The target is serine/threonine protein phosphatase 1 from Alphaproteobacteria.

Target sequence: MNTSHQTAPRHIRLPANTAGRDFLLGDLHGEYDHFVEAMTRVNFDPAKDRVISVGDLVDRGPSSYDCMMLLHKPWFYATRGNHETMLLDAQFDGAVAMWMANGGEWFLQLTEEQKDDCTTLAQQMPLAITLELKDGRTIGVCHAEWPGEDWGQVGDTVFDLYQVQAMLWGRRVLTKGKPQSDRTAALTVHGHTPIDAPKKLGSALFIDTGCVYGGTLTLVSVEQALAIQPDAKPSLFSRLRGLRSQS

Starting minibinder sequence: MSERERERRGLRYYLHLAVFAALRDFDPDDPVRFALAVVRDRPEARRERARRMVRDLLGAAADLREADDLEAAYEAMLDEVDRAIEEYLR

A model of the two together, with the target as the first chain:
């Protein structure tokens, strides 16, 4: 694969799971043991069930390599987060310092073969996933936020630079956005900004519950996610409590 | 790669992120901190010019938060960042 974002898989569609359940996973940040506990709690069946992660599998927590290796599992899917993007960008001079300050140091301890495997996996992570449901509805997933009003526009459209930055780093929907229903998706699902509990603003669901910072790891079934009641408006203060910038 | 080119790339990387954060009305603190770290070893007069450049770019981005077309505003800010860096490097 060329290193150009225009030739990488930017969006994939997952057909409806007729065999089992789909689960949405918040930012993991190397907390592999917490992932195993969550999988045990829901009695996950790797022959039937799937996990769709919002990204940020790595950095900060103790087991980033093990979390990255989840991408080899046929039941595990993830959008690329800003931390996987920092991993990729570290190959360019001038970019590595921010990554190391944000928990990238685990990468330096890897063998060259392990580094190559992680890099290849990160390059293959899509920016967006559309999850089809059996009833004909869809769920959109991207790491930080979707800046548009219609997930249907994610299709085959090439994302511009603004959209890419919003999908990887954006915080405006959670902090300043007005709750509204997406014109196509039943939900859009995001992480990136740690909050104290899953929060739905209109049809946008935010599920980074700060596992690496002592919060919980959110792993919710699609049925549970659809059932969460929308909040009336954004809460900036929950975002700022006890948080490091740039997650 | 030359030291000048390394400095250019580092400033560009972090300032693109900083102006995005400022345009989207959230804290640009980490990208700003790392942009200024790129020039940490320069004389104080040079570091002061860098701080002024950063302040001016963030202010310009913040002024565009209410633009009708945020995509166009961001692209304009990327061009402004590139111009500001080249002026700083002279």
């Amino acid at each position: 694969m060329n290193t150009s974002h225009q030739t990488a898989p930017r969006h994939i569609r997952l057909p409806a799971n007729t065999a089992g359940r789909d689960f949405l996973l918040g930012d993991l940040h190397g907390e592999y043991d917490h992932f195993v506990e969550a999988m045990t709690r829901v009695n996950f069946d790797p022959a039937k069930d799937r996990v769709i992660s919002v990204g940020d599998l790595v950095d900060r927590g103790p087991s980033s390599y093990d979390c990255m290796m989840l991408l080899h599992k046929p039941w595990f899917y993830a959008t690329r987060g800003n931390h996987e993007t920092m991993l990729l960008d570290a190959q360019f001079d001038g970019a590595v310092a921010m990554w190391m300050a944000n928990g990238g140091e685990w990468f330096l301890q890897l063998t060259e073969e392990q580094k190559d495997d992680c890099t290849t996996l990160a390059q293959q992570m899509p920016l967006a996933i559309t999850l089809e449901l059996k009833d004909g509805r869809t769920i959109g997933v991207c790491h930080a936020e979707w800046p548009g009003e219609d997930w249907g526009q994610v299709g085959d459209t090439v994302f511009d630079l603004y959209q890419v930055q919003a999908m990887l780093w954006g915080r405006r929907v959670l902090t300043k956005g007005k709750p509204q229903s997406d014109r196509t998706a039943a939900l859009t699902v995001h992480g990136h900004t740690p909050i104290d509990a899953p929060k739905k603003l209109g049809s946008a669901l935010f599920i980074d519950t700060g596992c690496v910072y002592g919060g919980t790891l959110t792993l919710v079934s699609v049925e549970q996610a659809l059932a969460i009641q929308p909040d009336a408006k954004p809460s900036l203060f929950s975002r700022l409590r006890g948080l490091r910038s740039q997650s | 790669m030359s030291e000048r080119e390394r400095e250019r790339r580092g400033l560009r990387y972090y300032l693109h992120l900083a102006v995005f954060a400022a345009l989207r009305d959230f804290d640009p603190d980490d990208p700003v901190r790392f942009a200024l770290a790129v020039v940490r070893d320069r004389p104080e007069a040079r570091r002061e010019r860098a701080r002024r450049m950063v302040r001016d770019l963030l202010g310009a981005a913040a002024d565009l938060r209410e633009a009708d077309d945020l995509e166009a505003a961001y692209e304009a800010m990327l061009d402004e960042v590139d111009r500001a860096i080249e002026e700083y490097l002279r």

Every structure and every effect on binding described here is a computational prediction, not a measurement.

## Candidate 1: Y14W

In the binder's first helix, Tyr14 rests against target Met98 and hydrogen-bonds to the backbone of Gly94 and Met98. The mutation Y14W is predicted to diminish binding greatly, so the starting design remains the parent sequence. No reliable bound arrangement emerges. Tryptophan's double ring may be too bulky for a site so close to the target's backbone.

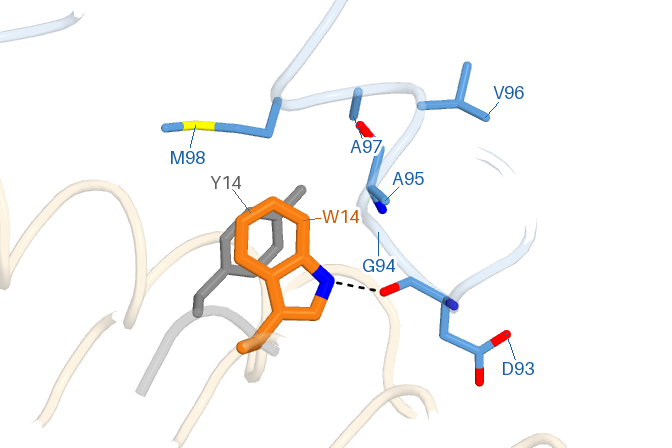
Y14W beside target Gly94 and Met98, with the old side chain in gray, the new one in orange and target residues in blue. Dashes in these pictures mark polar contacts in a single prediction; only those that persist from model to model count as bonds in the text.

## Candidate 2: L17Y

Binder Leu17, one turn further along helix 1, makes hydrophobic contact with target Met98 and Trp169. With L17Y, the candidate is predicted to bind far worse. Its position on the target becomes uncertain, perhaps because a long, rigid ring with a polar tip cannot fit where the compact leucine does.

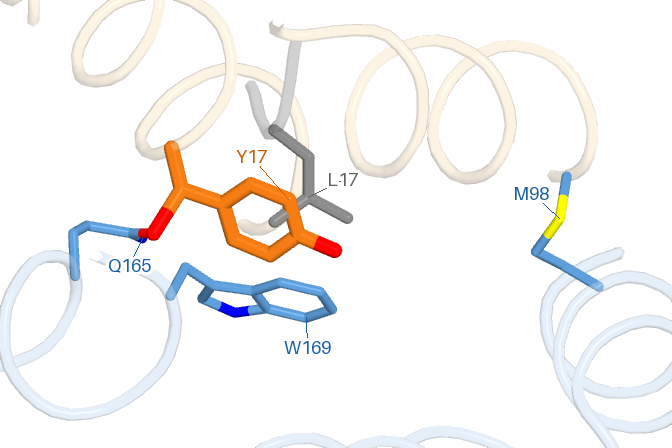
L17Y with target Met98, Gln165 and Trp169.

## Candidate 3: Y74Q

From helix 4, binder Tyr74 lies against target Leu161, Tyr162 and Gln165 and hydrogen-bonds to that glutamine. Y74Q is predicted to diminish binding sharply, leaving no dependable model of the complex. Glutamine can also form hydrogen bonds, but it probably cannot replace the broad packing surface of the ring.

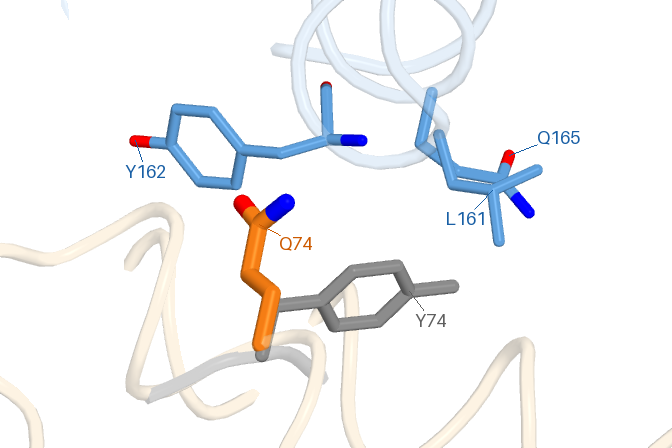
Y74Q overlaid on the parent's pose, near target Leu161, Tyr162 and Gln165.

## Candidate 4: F34M

Phe34, in binder helix 2, covers a nonpolar patch formed by target Ala97, Met98 and Ala101. The F34M candidate is predicted to bind much worse and cannot be placed with confidence. Methionine is hydrophobic too, so the result suggests that shape matters: a flat, rigid ring may cover small alanine side chains better than a flexible chain does.

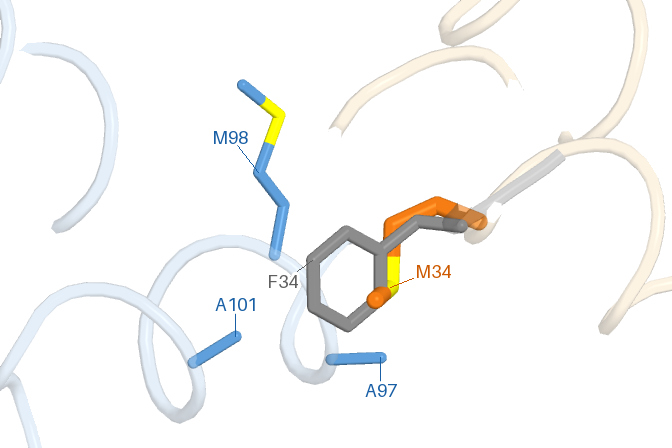
F34M next to target Ala97, Met98 and Ala101.

## Candidate 5: Y13M

Binder Tyr13, in helix 1, touches target Asp89 and Ala95 and forms a hydrogen bond with the aspartate. Y13M is predicted to diminish binding severely, and the new contacts cannot be read reliably. Methionine lacks both the ring and the hydroxyl, and either loss could contribute.

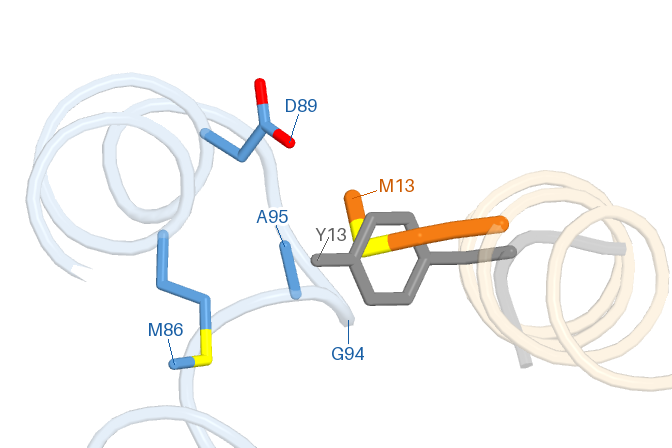
Y13M among target Met86, Asp89, Gly94 and Ala95.

## Candidate 6: D25S

In the loop after helix 1, binder Asp25 forms a salt bridge with target Lys176. Carrying D25S, the binder is predicted to bind far worse. It has no well-defined pose, plausibly because a short, neutral serine cannot supply the charge pairing that holds this loop to the target.

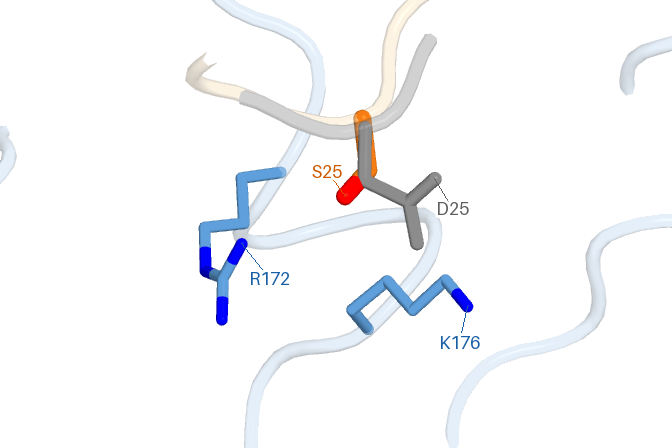
D25S superimposed on the parent's pose, with target Arg172 and Lys176.

## Candidate 7: L17E

L17E puts an acidic side chain in place of the binder leucine that touches target Met98 and Trp169. This mutation is predicted to diminish binding greatly, and no trustworthy complex results. A likely reason is the cost of stripping water from a carboxylate to set it against nonpolar side chains.

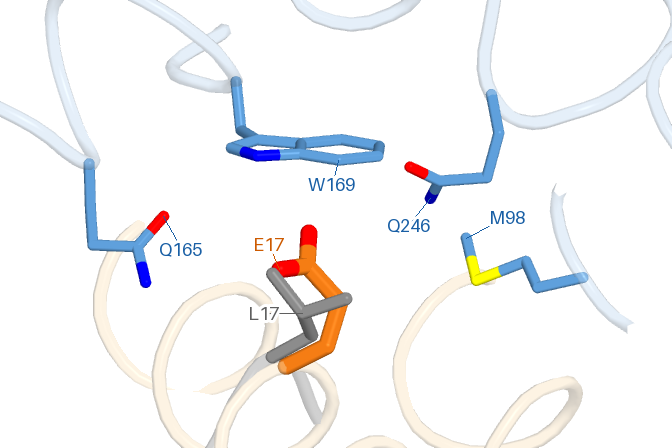
L17E laid onto the parent's pose, near target Met98, Gln165 and Trp169.

## Candidate 8: D27E

Binder Asp27 lies in the loop between helices 1 and 2 and has no lasting contact with the target. D27E, which keeps the charge and adds one methylene group, is predicted to boost binding greatly. This candidate becomes the parent sequence.

Glu27 has no stable partner on the target either. Elsewhere, binder Glu71 now touches target Asp160, while binder Phe20 loses contact with target Gly170. These shifts do not explain so large a gain, although an indirect effect on the loop's shape is possible.

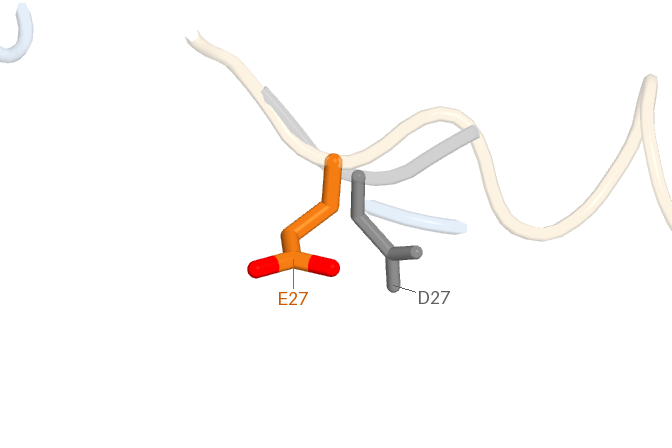
D27E, with no target residue near enough to be drawn.

## Candidate 9: Y13Q

Y13Q replaces the binder tyrosine that sits against target Ala95 and Asp89 and hydrogen-bonds to the latter. The candidate is predicted to bind much worse than the new parent sequence.

Gln13 keeps the hydrogen bond to Asp89 but loses the packing, and binder Arg24 gains a backbone hydrogen bond with target Arg172. Since neither nonpolar methionine nor polar glutamine substitutes for Tyr13, the aromatic ring appears to be important.

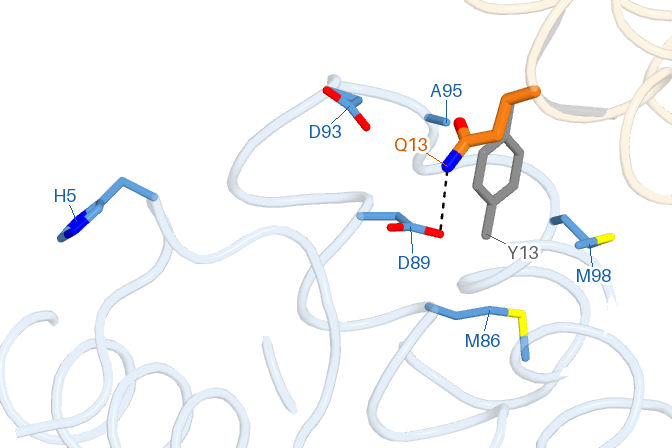
Y13Q with nearby target residues, including Asp89, Ala95 and Met98.

## Candidate 10: L70F

Leu70, in binder helix 4, leans on target Tyr162. Enlarging it through L70F is predicted to diminish binding, and the mutation is not kept.

Phe70 still meets Tyr162 and also reaches target Arg172. Binder Phe20 regains target Gly170, while binder Glu71 parts from target Asp160. The larger ring may crowd the place where binder Arg24 meets Tyr162 and Arg172. An added contact need not be a favorable one.

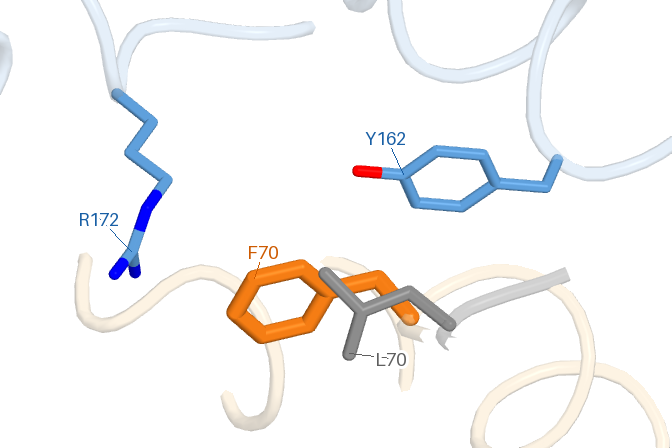
L70F beside target Tyr162 and Arg172.

## Candidate 11: Y14F and F26E

In the current parent, binder Tyr14 touches target Met98, and binder Phe26, in the loop, lies over target Gly170 and Arg171. Together, Y14F and F26E are predicted to boost binding, and both enter the parent sequence.

Phe14 fits against target Gly94 and Met98, so a hydroxyl seems dispensable here. Glu26 keeps the old loop contacts and adds hydrogen bonds to the backbone of target Arg171 and Arg172. Backbone NH groups are good partners for a carboxylate, which may outweigh repulsion from the nearby target Glu145.

Elsewhere, binder Arg9, Tyr13 and Phe20 pick up contacts with target Phe92, Met98 and Gly170, respectively. Binder Arg24 no longer holds its charge close to target Arg172, and binder Asp25 loses its packing against target Lys176. Because the mutations arrive together, neither can take the credit alone.

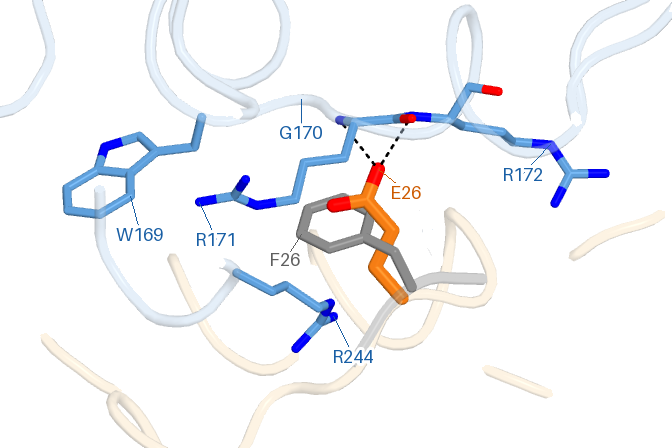
F26E near target Trp169, Gly170, Arg171 and Arg172.

## Candidate 12: D30Q

Binder Asp30, in helix 2, touches Gln246 near the end of the target chain. With D30Q the candidate is predicted to bind better, and it becomes the parent sequence.

Gln30 lies against target Met98 and hydrogen-bonds to target Asn102. The longer, neutral side chain probably suits this mixed surface, offering methylene groups to the methionine and an amide to the asparagine.

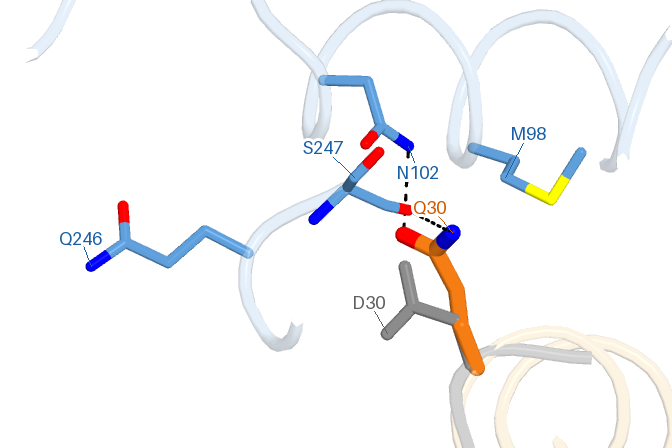
D30Q with target Met98, Asn102, Gln246 and Ser247.

## Candidate 13: E27D

E27D restores the original aspartate at a binder loop position where glutamate has no persistent target contact. Binding is predicted to stay about the same, and the parent sequence keeps Glu27.

Asp27 likewise makes no steady contact. The exchange that mattered so much in candidate 8 matters little now, perhaps because the mutations added since then help hold this region in place. A mutation's effect can depend on the sequence around it.

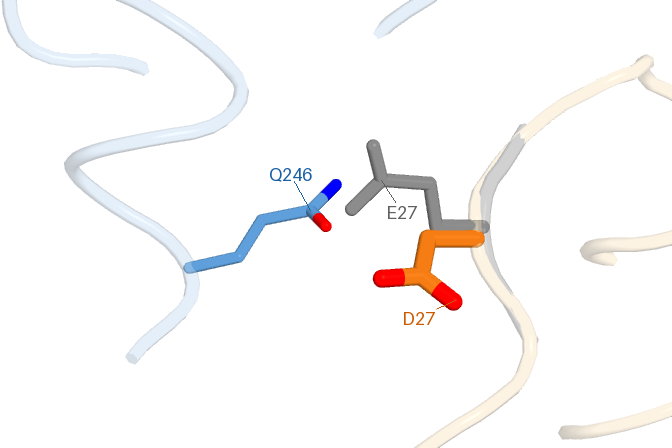
E27D with target Gln246.

## Candidate 14: E75V

Binder Glu75 follows Tyr74 in helix 4 but does not consistently touch the target. E75V is predicted to diminish binding, so the glutamate stays.

Val75 forms no steady contact either, and the interface offers no explanation. Valine branches close to the backbone and is generally less favorable in helices, so the cost may lie within the binder itself.

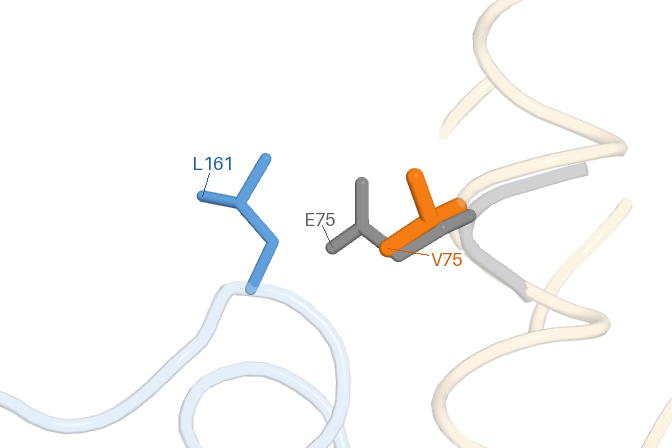
E75V near target Leu161.

## Candidate 15: F14L and Q30R

Binder Phe14 rests on target Gly94 and Met98, while binder Gln30 touches Met98 and hydrogen-bonds to target Asn102. The candidate combining F14L and Q30R is predicted to bind far worse, and neither mutation is carried forward.

Leu14 keeps the same neighbors. Arg30 retains the Met98 contact and both packs against and hydrogen-bonds to Asn102, but it brings a positive charge near target Arg60. Binder Tyr13 loses target Met98, while binder Phe34 and Val38 gain target Ala101 and Asp93, respectively. Charge repulsion, the missing ring at position 14, or both could be responsible.

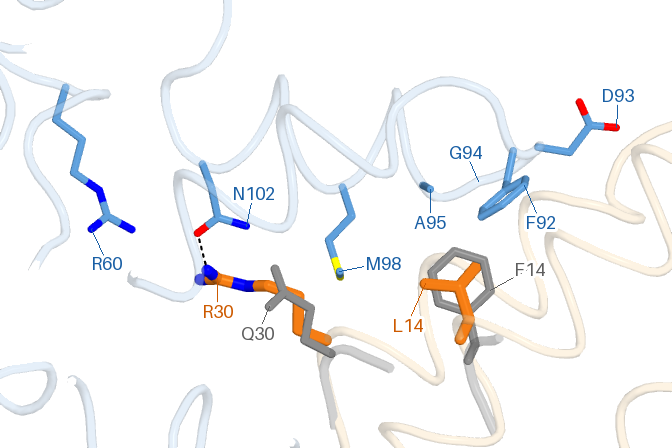
F14L and Q30R among target residues including Arg60, Gly94, Met98 and Asn102.

## Candidate 16: E75D

E75D shortens binder Glu75, which has no regular partner on the target. The candidate is predicted to bind about as well as the parent sequence, which stays unchanged.

Asp75 also lacks a steady contact, though binder Phe34 gains one with target Ala101. Aspartate is not a strong helix former either, so the contrast with valine hints that charge or polarity matters more here than helix preference.

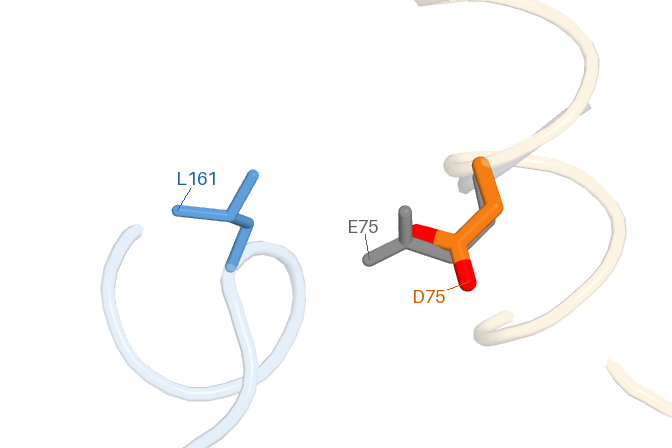
E75D near target Leu161.

## Candidate 17: L17K

In the current parent, binder Leu17 sits against target Trp169. L17K is predicted to diminish binding sharply.

Lys17 touches target Met98 instead of Trp169. Binder Tyr13 loses Met98, binder Phe20 loses target Gly170, and the hydrogen bond from binder Tyr74 to target Gln165 disappears. A charge at this central hydrophobic position seems to disturb contacts well beyond its own.

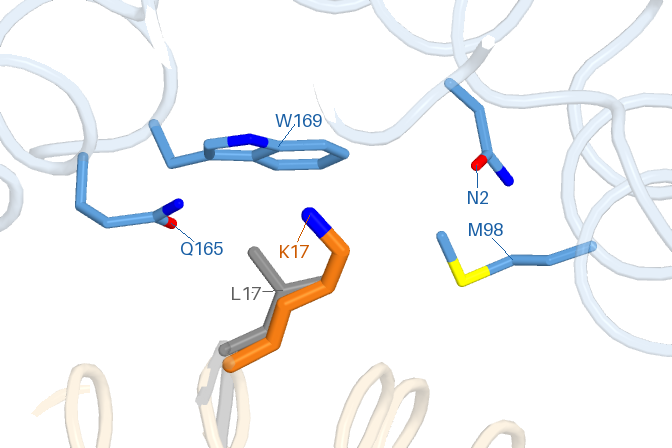
L17K with target Met98, Gln165 and Trp169.

## Candidate 18: L17D and E26N

L17D replaces the binder leucine next to target Trp169, and E26N replaces the binder glutamate that hydrogen-bonds to the backbone of target Arg171 and Arg172. With both, the candidate is predicted to bind much worse, and the parent sequence stands.

No reliable pose is available to inspect. The other substitutions at position 17 suggest that aspartate alone could account for the loss, but its effect cannot be separated from that of Asn26.

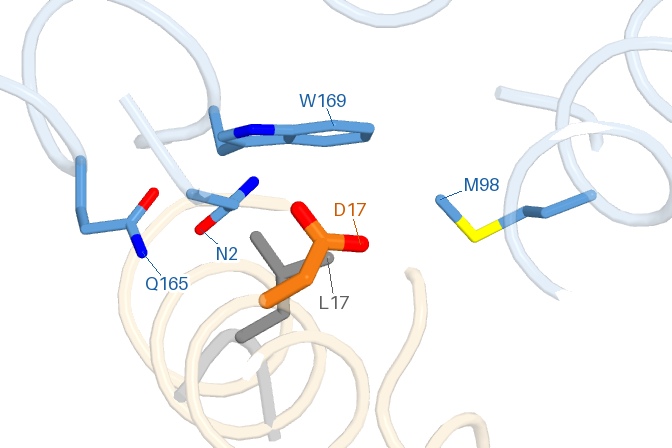
L17D overlaid on the parent's pose, near target Met98, Gln165 and Trp169.

## What this target wants from a binder

The best design overall is candidate 12, which carries Y14F, F26E, D27E and D30Q. It has a well-defined modelled interface and is predicted to bind far better than the starting design.

Final sequence: MSERERERRGLRYFLHLAVFAALRDEEPDQPVRFALAVVRDRPEARRERARRMVRDLLGAAADLREADDLEAAYEAMLDEVDRAIEEYLR

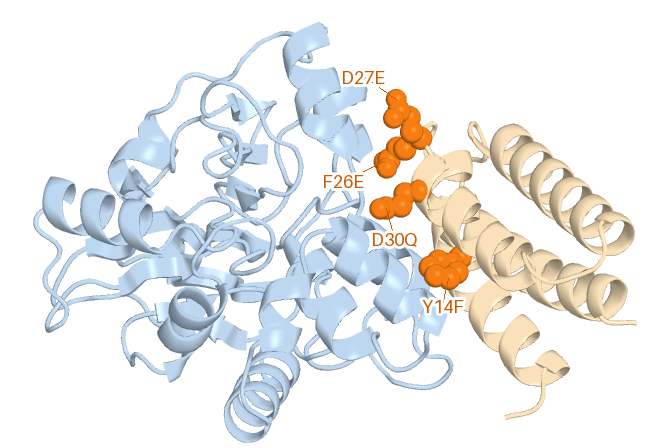
The whole final complex, with the target in pale blue, the binder in pale orange and side chains that differ from the start as orange spheres.

The predictions favor a hydrophobic center with closely fitted shapes. Binder Leu17 meets target Trp169, and no tested replacement matches it. Binder Tyr13, Phe14 and Phe34 lay aromatic rings over the target surface from Asp89 to Met98, with Tyr13 also hydrogen-bonding to Asp89. Binder Tyr74 similarly combines packing and a hydrogen bond at target Leu161, Tyr162 and Gln165, with Leu70 alongside. Binder Phe20 and Leu78 extend this packing and Arg24 forms a salt bridge with target Glu145, although no candidate tests these three.

Around this center, the predictions favor polar side chains with specific partners: binder Asp25 for target Lys176, and a neutral Gln30 for target Asn102. Binder Glu26 engages the target backbone at Arg171 and Arg172, though its benefit is seen only together with Phe14. Away from direct contact, glutamate at binder position 27 does at least as well as aspartate, and either acid serves at position 75.

The predictions argue against a charge or a tyrosine at binder position 17, larger rings at 14 or 70, removing the rings at 13, 34 or 74, losing the acid at 25, and valine at 75. A positive charge at position 30, close to target Arg60, is also suspect, although it is tested only alongside F14L.